# Shaping a nanobody against a putative acyl-CoA N-acyltransferase

A tyrosine on a β-strand offers a binder both an aromatic face and a backbone open to hydrogen bonding. It belongs to our target, a putative acyl-CoA N-acyltransferase from Gammaproteobacteria, and lies near a helix rich in charged residues. All structures and binding effects here come from computation, and none has been measured at the bench.

Target: MQVSLKPMNEEKFREYLNLAIPTYTKNNIESGRWDENGSLEKSKKEYDHLLPEGLESKNNYLFNVIEHNNNNNVGYIWVKVDSKSAFIYDIGIFEDYRRKGYAKSALNLIEGVVAKLGVTSIGLHVFHQNSGAQDLYNNLGYQVVSHNMCKVIST

Starting nanobody: QVQLQESGGGLVQAGGSLRLSCAASGSISSFSSMDWDRQAPGKQRELVATIFTDGDTVYADSVKGRFTISRDNAKNTVYLQMNSLKPEDTAVYYCNAVKLIAPNNPINYWGQGTQVTVSS

The predicted pose of the binder on its target:
Amino acid sequence: MQVSLKPMNEEKFREYLNLAIPTYTKNNIESGRWDENGSLEKSKKEYDHLLPEGLESKNNYLFNVIEHNNNNNVGYIWVKVDSKSAFIYDIGIFEDYRRKGYAKSALNLIEGVVAKLGVTSIGLHVFHQNSGAQDLYNNLGYQVVSHNMCKVIST
Amino acid sequence: QVQLQESGGGLVQAGGSLRLSCAASGSISSFSSMDWDRQAPGKQRELVATIFTDGDTVYADSVKGRFTISRDNAKNTVYLQMNSLKPEDTAVYYCNAVKLIAPNNPINYWGQGTQVTVSS
Repeated sequence: MQVSLKPMNEEKFREYLNLAIPTYTKNNIESGRWDENGSLEKSKKEYDHLLPEGLESKNNYLFNVIEHNNNNNVGYIWVKVDSKSAFIYDIGIFEDYRRKGYAKSALNLIEGVVAKLGVTSIGLHVFHQNSGAQDLYNNLGYQVVSHNMCKVIST
Repeated sequence: QVQLQESGGGLVQAGGSLRLSCAASGSISSFSSMDWDRQAPGKQRELVATIFTDGDTVYADSVKGRFTISRDNAKNTVYLQMNSLKPEDTAVYYCNAVKLIAPNNPINYWGQGTQVTVSS
């Protein structure tokens, strides 16, 4: 299946943030990083910190994933480049378009995009409980470089 | 390696005031946020106040109008001014700083905590 990566415009960026910020908030509550009090504002401020000039933020590249059959916007990918390294800050396929290979295609395309910028390595972070995404990344040749672990201590 | 040290806790009568300090061993301007949390015996830790890099703040409902978070970047210190203290404010108060290098990769620094006890 054919997709392409299209740079976000300001309208699509606003739409992305309206989706991404609540999702990021929920994930941080569920992982135990935040309680619900003030969490949405924390999420907004973290996005402002990461993208201080929005779409114009240096070395940040934000794309929509466009499928070619009907020209639908099916998802998004955000990558940060630092010299010879790139890091996928966010990737997602909208619910109605999942399980059609679009995420795999977007991940393959972003490698080409950052390679043209002189990048020689690309990384990402995935939560432990997201086994489907972990399988996808393993199949694409990503290797685990670290684990972040914790233990609850009895009182 | 950033170290956080809280001070200013103690025993105070209800209606009184305390000022907590959290001194950082490095620049606090690089953190995306700094928090005061508290934990009373037998309760879960809860957020008290947050200050962001732009100076905006968030407070728990239970402390709004009584507590003020502030910072002094030159001294690498965050403060919590606690006024009109109540017995239910009794807890260990913790300073937390977040260094955000990627959306899914925060680094959290925690202080050791300082005890606040409010007598009725």

Numbering runs sequentially along each chain, without any antibody convention. Each candidate is built from and compared with the template, meaning the best design so far.

Initially, the binder's CDR3 reaches the target's Y89 and sets a proline among nonpolar side chains. CDR2 lies along the helix bearing the target's E41, K42 and K45, while CDR1 meets its H49.

## The aromatic pocket and the charged helix

The first candidate, V58->N/P103->T, is predicted to be severely damaging. In the template, the binder's V58 rests against the target's E41, and P103 nestles among the target's Y24, L50, W78 and Y89. The candidate has no reliable pose. Both replacements add polarity, and threonine also loosens the loop, so either could be responsible.

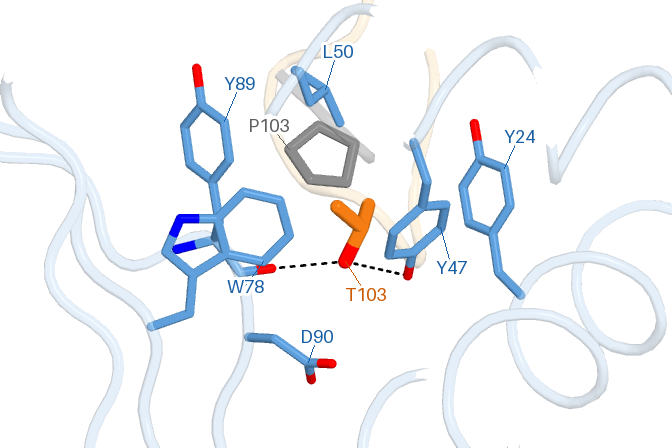
P103->T near the target's Y24, W78 and Y89, with the old side chain gray, the new one orange and target residues blue. These views use one predicted model apiece and draw its polar contacts as dashes; the discussion ignores those that don't recur across predictions.

With S32->G/D35->W/T50->N, predicted affinity falls sharply. The binder's S32 normally touches the target's H49, while its D35 forms a salt bridge to the target's K42 and its T50 lies against that lysine. No convincing complex emerges, but tryptophan cannot supply the charge for that bridge, which may explain part of the loss.

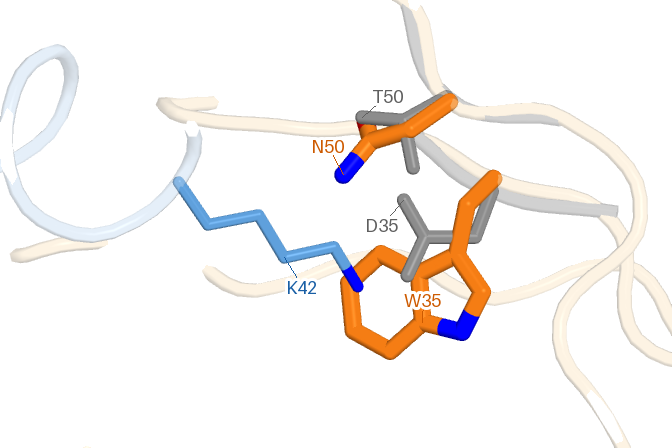
D35->W and T50->N beside the target's K42, with the candidate laid onto the template's pose.

F52->E/Y59->H/L100->F brings a large predicted loss. In the template, the binder's F52 covers the target's E41, K42 and K45, Y59 grazes the target's N37, and L100 fits against its E46, H49 and L50. The new placement is too uncertain to read. Glutamate may be a poor substitute for a ring lying on the carbon stems of charged residues, or phenylalanine may crowd the leucine's space.

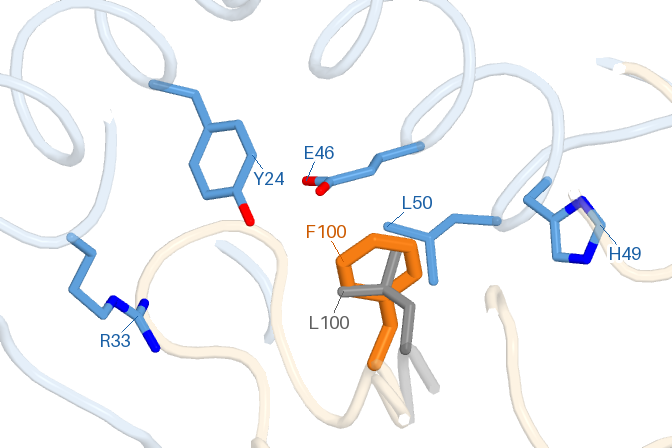
L100->F among the target's E46, H49 and L50.

V98->L/N104->G is expected to hurt badly. The original contacts are faint: the binder's V98 brushes the target's R33 and E46, and N104 skims its Y24, H125 and F127. They do little to explain the loss, and the candidate yields no dependable pose. A change in CDR3 shape is one possibility.

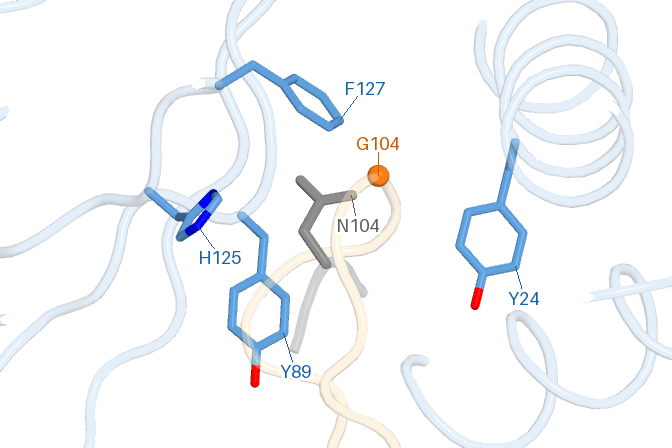
N104->G near the target's Y24, H125 and F127.

## CDR1 and CDR2 along the helix

F52->Y/T53->A/D54->N is predicted to be tolerated, with about the same affinity, and the template stays. The binder's Y52 keeps only the target's K45 from the phenylalanine's contacts, while A53 sits closer against the target's H49. Neutral N54 gives up the salt bridge to K45, and the binder's D35 loses its bridge to the target's K42. A new hydrogen bond from the binder's N104 to the target's N28 may partly compensate.

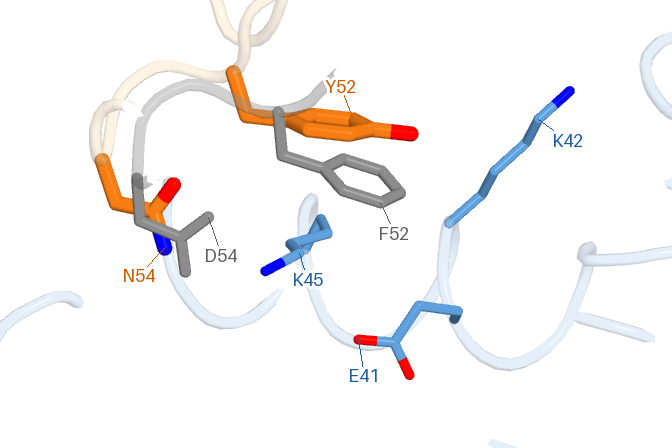
F52->Y and D54->N facing the target's E41, K42 and K45.

For S32->L/Y59->F, predicted affinity is higher, and both replacements enter the template. Where serine met only the target's H49, the binder's L32 also reaches the target's E46. F59 drops the tyrosine's light touch on the target's N37 and makes no lasting contact. The added nonpolar surface at 32 could help, though the pair cannot be separated.

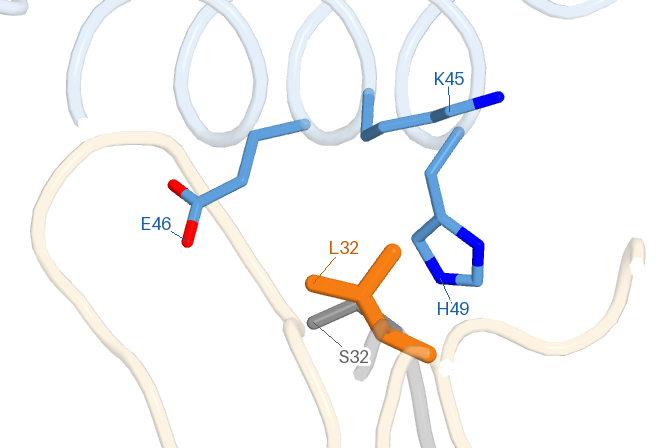
S32->L beside the target's K45, E46 and H49.

## CDR3 and the strand surface

Predicted affinity falls steeply with I101->L/P103->V. The binder's L101 moves from the isoleucine's slight contact with the target's L50 and Y89 onto its F87 and H125. V103 meets the target's Y24, Y47, W78 and D90 and forms a backbone hydrogen bond with Y89, using an amide hydrogen that proline lacks. However, the pose shifts, separating the binder's F52 from the target's K42 and the binder's L100 from the target's E46, and breaking the salt bridge at 54. The local gains apparently come at the expense of the wider fit.

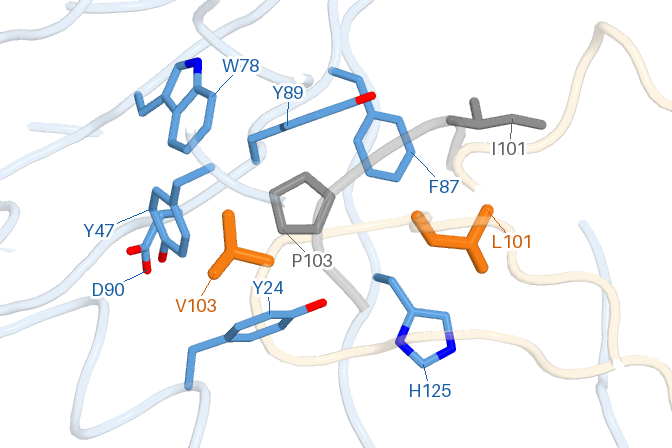
P103->V and I101->L among the target's Y24, W78, F87, Y89 and H125.

L32->S/N105->F is predicted to be advantageous and becomes the template. The restored serine only brushes the target's H49, so the leucine's contacts prove dispensable here. The binder's N105 had no stable partner, whereas F105 lies against the target's H125, a natural match for an aromatic ring. Hydrogen bonds also appear from the binder's R45 to the target's G32 backbone and from the binder's T50 to the target's K42. The phenylalanine is a plausible source of the gain, though it is not tested alone.

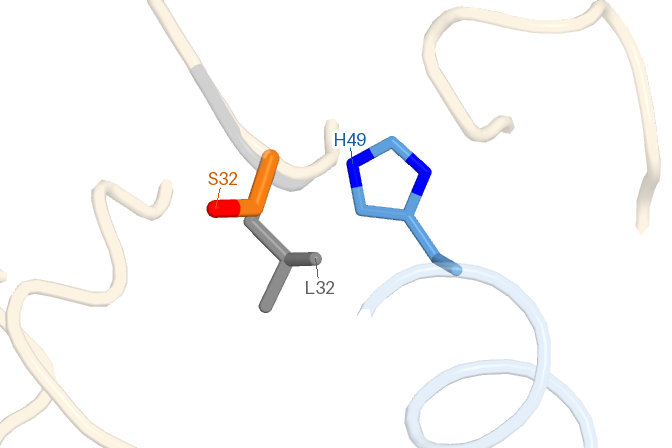
L32->S beside the target's H49, with the old binder laid onto the new pose.

D54->S/P106->Y gives a predicted gain, and both are carried forward. By now the binder's D54 has no persistent target contact, and neither does the serine. Y106 meets the target's R33 as proline did, but offers a broad ring suited to arginine's flat, charged end. The binder's L100, P103 and N104 also pick up contacts with the target's H49, Y47 and Y24, respectively, suggesting a better seated CDR3, although T50 loses its hydrogen bond.

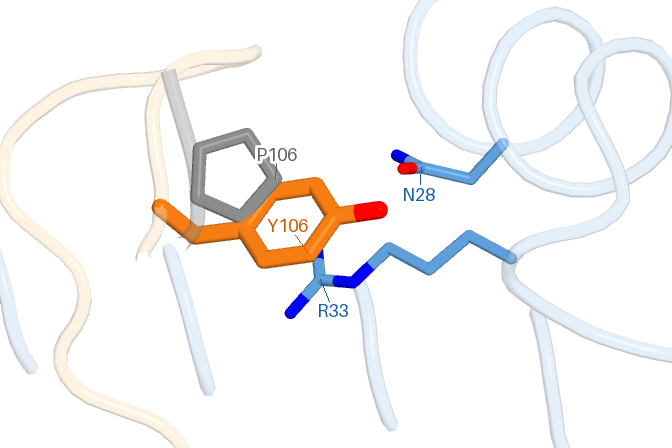
P106->Y near the target's N28 and R33.

Predicted affinity rises with D56->S/I101->F/A102->G, making this candidate the template. The replaced positions actually lose contact. The binder's S56 gives up a salt bridge to the target's K45, F101 lacks the isoleucine's backbone hydrogen bond to the target's Y89, and G102 scarcely reaches that tyrosine, which alanine lay against. Elsewhere, the binder's S32 and T50 gain hydrogen bonds to the target's H49 and K42, respectively, and F52 reaches H49. Glycine may let the loop settle in a way that favors these helix contacts.

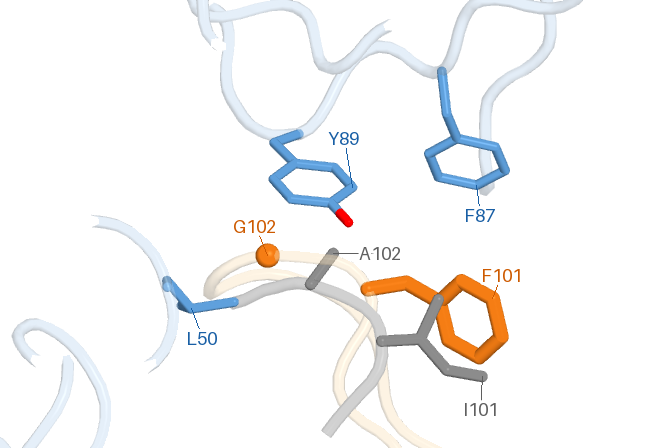
A102->G and I101->F near the target's L50, F87 and Y89.

P103->L/F105->D/Y106->P is predicted to be very damaging. The binder's L103 occupies much of the proline's pocket and forms a backbone hydrogen bond with the target's Y89, but the binder's N104 loses its own bond to that backbone. D105 extends from the target's H125 to V126 and F127, bonding to the V126 backbone, and P106 still meets the target's R33. Placing a charge beside nonpolar residues may be costly, as may the broken hydrogen bonds from the binder's S32 and L47 to the target's H49 and D35.

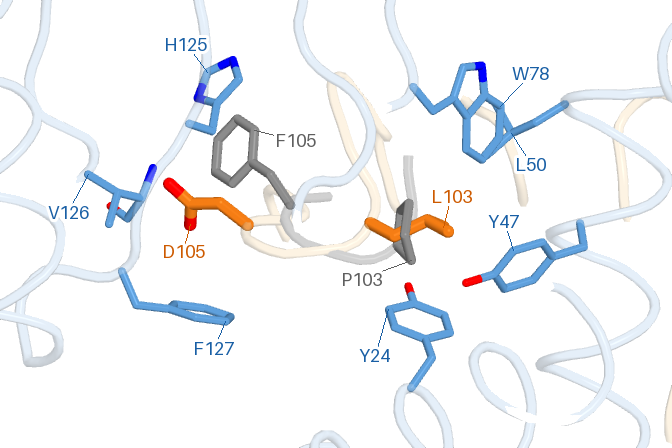
P103->L and F105->D with the target's Y24, W78, H125, V126 and F127.

## The margins of CDR2 and CDR3

For S56->I/V98->F, predicted affinity is far lower. The binder's I56 and F98 turn glancing contacts with the target's K45 and R33, respectively, into closer ones. Meanwhile, the binder's D35 loses its salt bridge to the target's K42, and its S32 and R45 lose their hydrogen bonds. The extra bulk seems to displace polar contacts, and a new bond from the binder's T53 to the target's H49 does not make up for them.

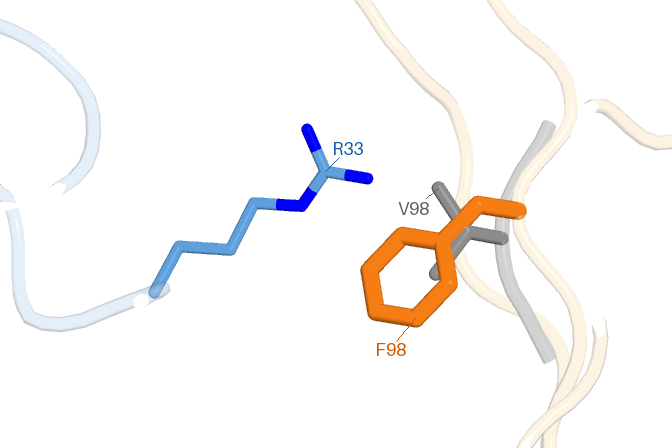
V98->F beside the target's R33.

T53->N/G102->L is expected to hurt considerably. The binder's N53 loses threonine's faint contact with the target's H49, while L102 presses against the target's F87 and Y89, where glycine left room. Neighboring CDR3 residues gain backbone hydrogen bonds, but the binder's S32 and F52 lose their respective bond and contact with H49, and T50 loses its bond to the target's K42. Filling this space may pull the binder off its fit to the helix.

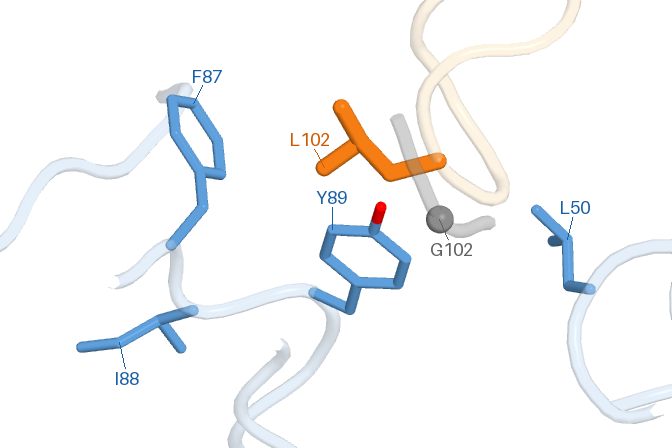
G102->L near the target's L50, F87 and Y89.

## The surface around the target's H125

V98->L/F105->L produces a predicted loss. The binder's L98 remains marginal, skimming the target's R33 and now its E46. L105 keeps the target's H125 and adds its F87 and Y89, yet hydrogen bonds from the binder's R45, T50 and T57 disappear. Leucine may not reproduce the ring's fit, but V98->L also featured in an earlier loss and could contribute.

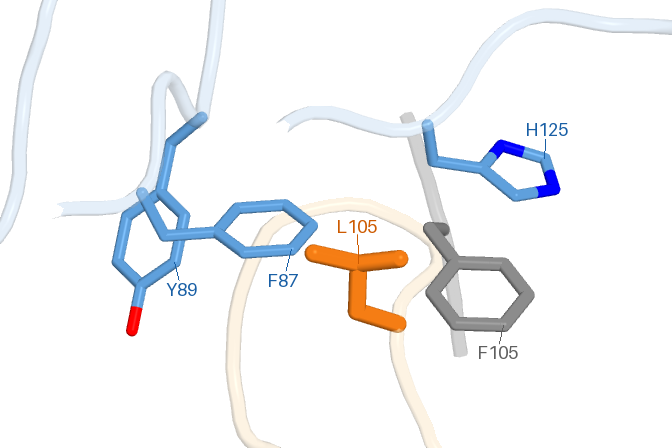
F105->L among the target's F87, Y89 and H125.

Predicted affinity is lower with T57->W/F105->S. The binder's T57 makes a backbone hydrogen bond to the target's K45, whereas W57 only grazes the target's E41 and K45. S105 still touches the target's H125, with much less surface than phenylalanine offers. Either change could account for the drop.

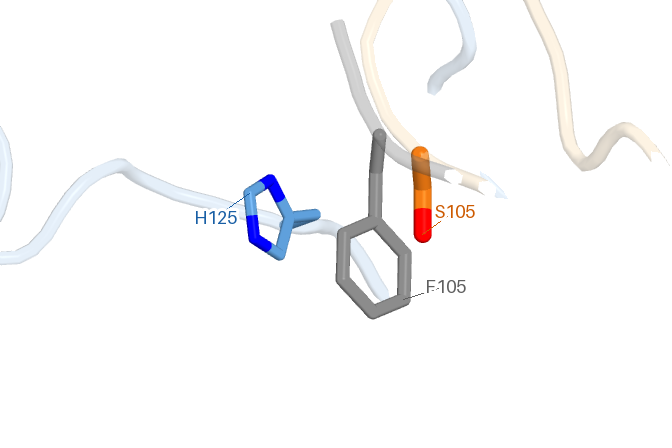
F105->S beside the target's H125.

## The whole interface

The best design is the template that emerges from D56->S/I101->F/A102->G. It also carries D54->S/Y59->F/N105->F/P106->Y, with serine restored at 32. Its predicted affinity is far higher than the starting nanobody's, and its interface is modelled with confidence.

Final nanobody: QVQLQESGGGLVQAGGSLRLSCAASGSISSFSSMDWDRQAPGKQRELVATIFTSGSTVFADSVKGRFTISRDNAKNTVYLQMNSLKPEDTAVYYCNAVKLFGPNFYINYWGQGTQVTVSS

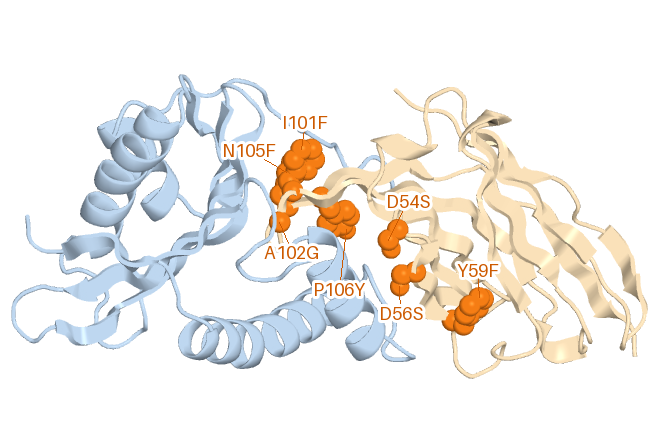
The final complex, with the target pale blue, the binder pale orange and side chains that differ from the start shown as orange spheres.

Because replacements come in groups, preferences at single positions remain inferences. In CDR3, the predictions favor proline at 103, lodged among the target's Y24, Y47, W78, Y89 and D90: every candidate replacing it suffers a large predicted loss. Around it, they favor a small residue at 102, leucine at 100 against the target's E46 and L50, and asparagine at 104 bonding to the target's D90 and Y89 backbone. Aromatic rings at 105 and 106 suit the target's H125 and R33.

Along the helix, the predictions favor the binder's D35 and T50 as polar partners for the target's K42, an aromatic ring at 52, and nonpolar V58 over the stems of the target's E41, K42 and K45. The binder's S32 and T57 supply hydrogen bonds to the target's H49 and K45, while acidic residues at 54 and 56 appear unnecessary.

The predictions argue against extra bulk at 98 or 102, against giving up the ring at 105, and against any added CDR3 contact that costs the binder its fit to the helix.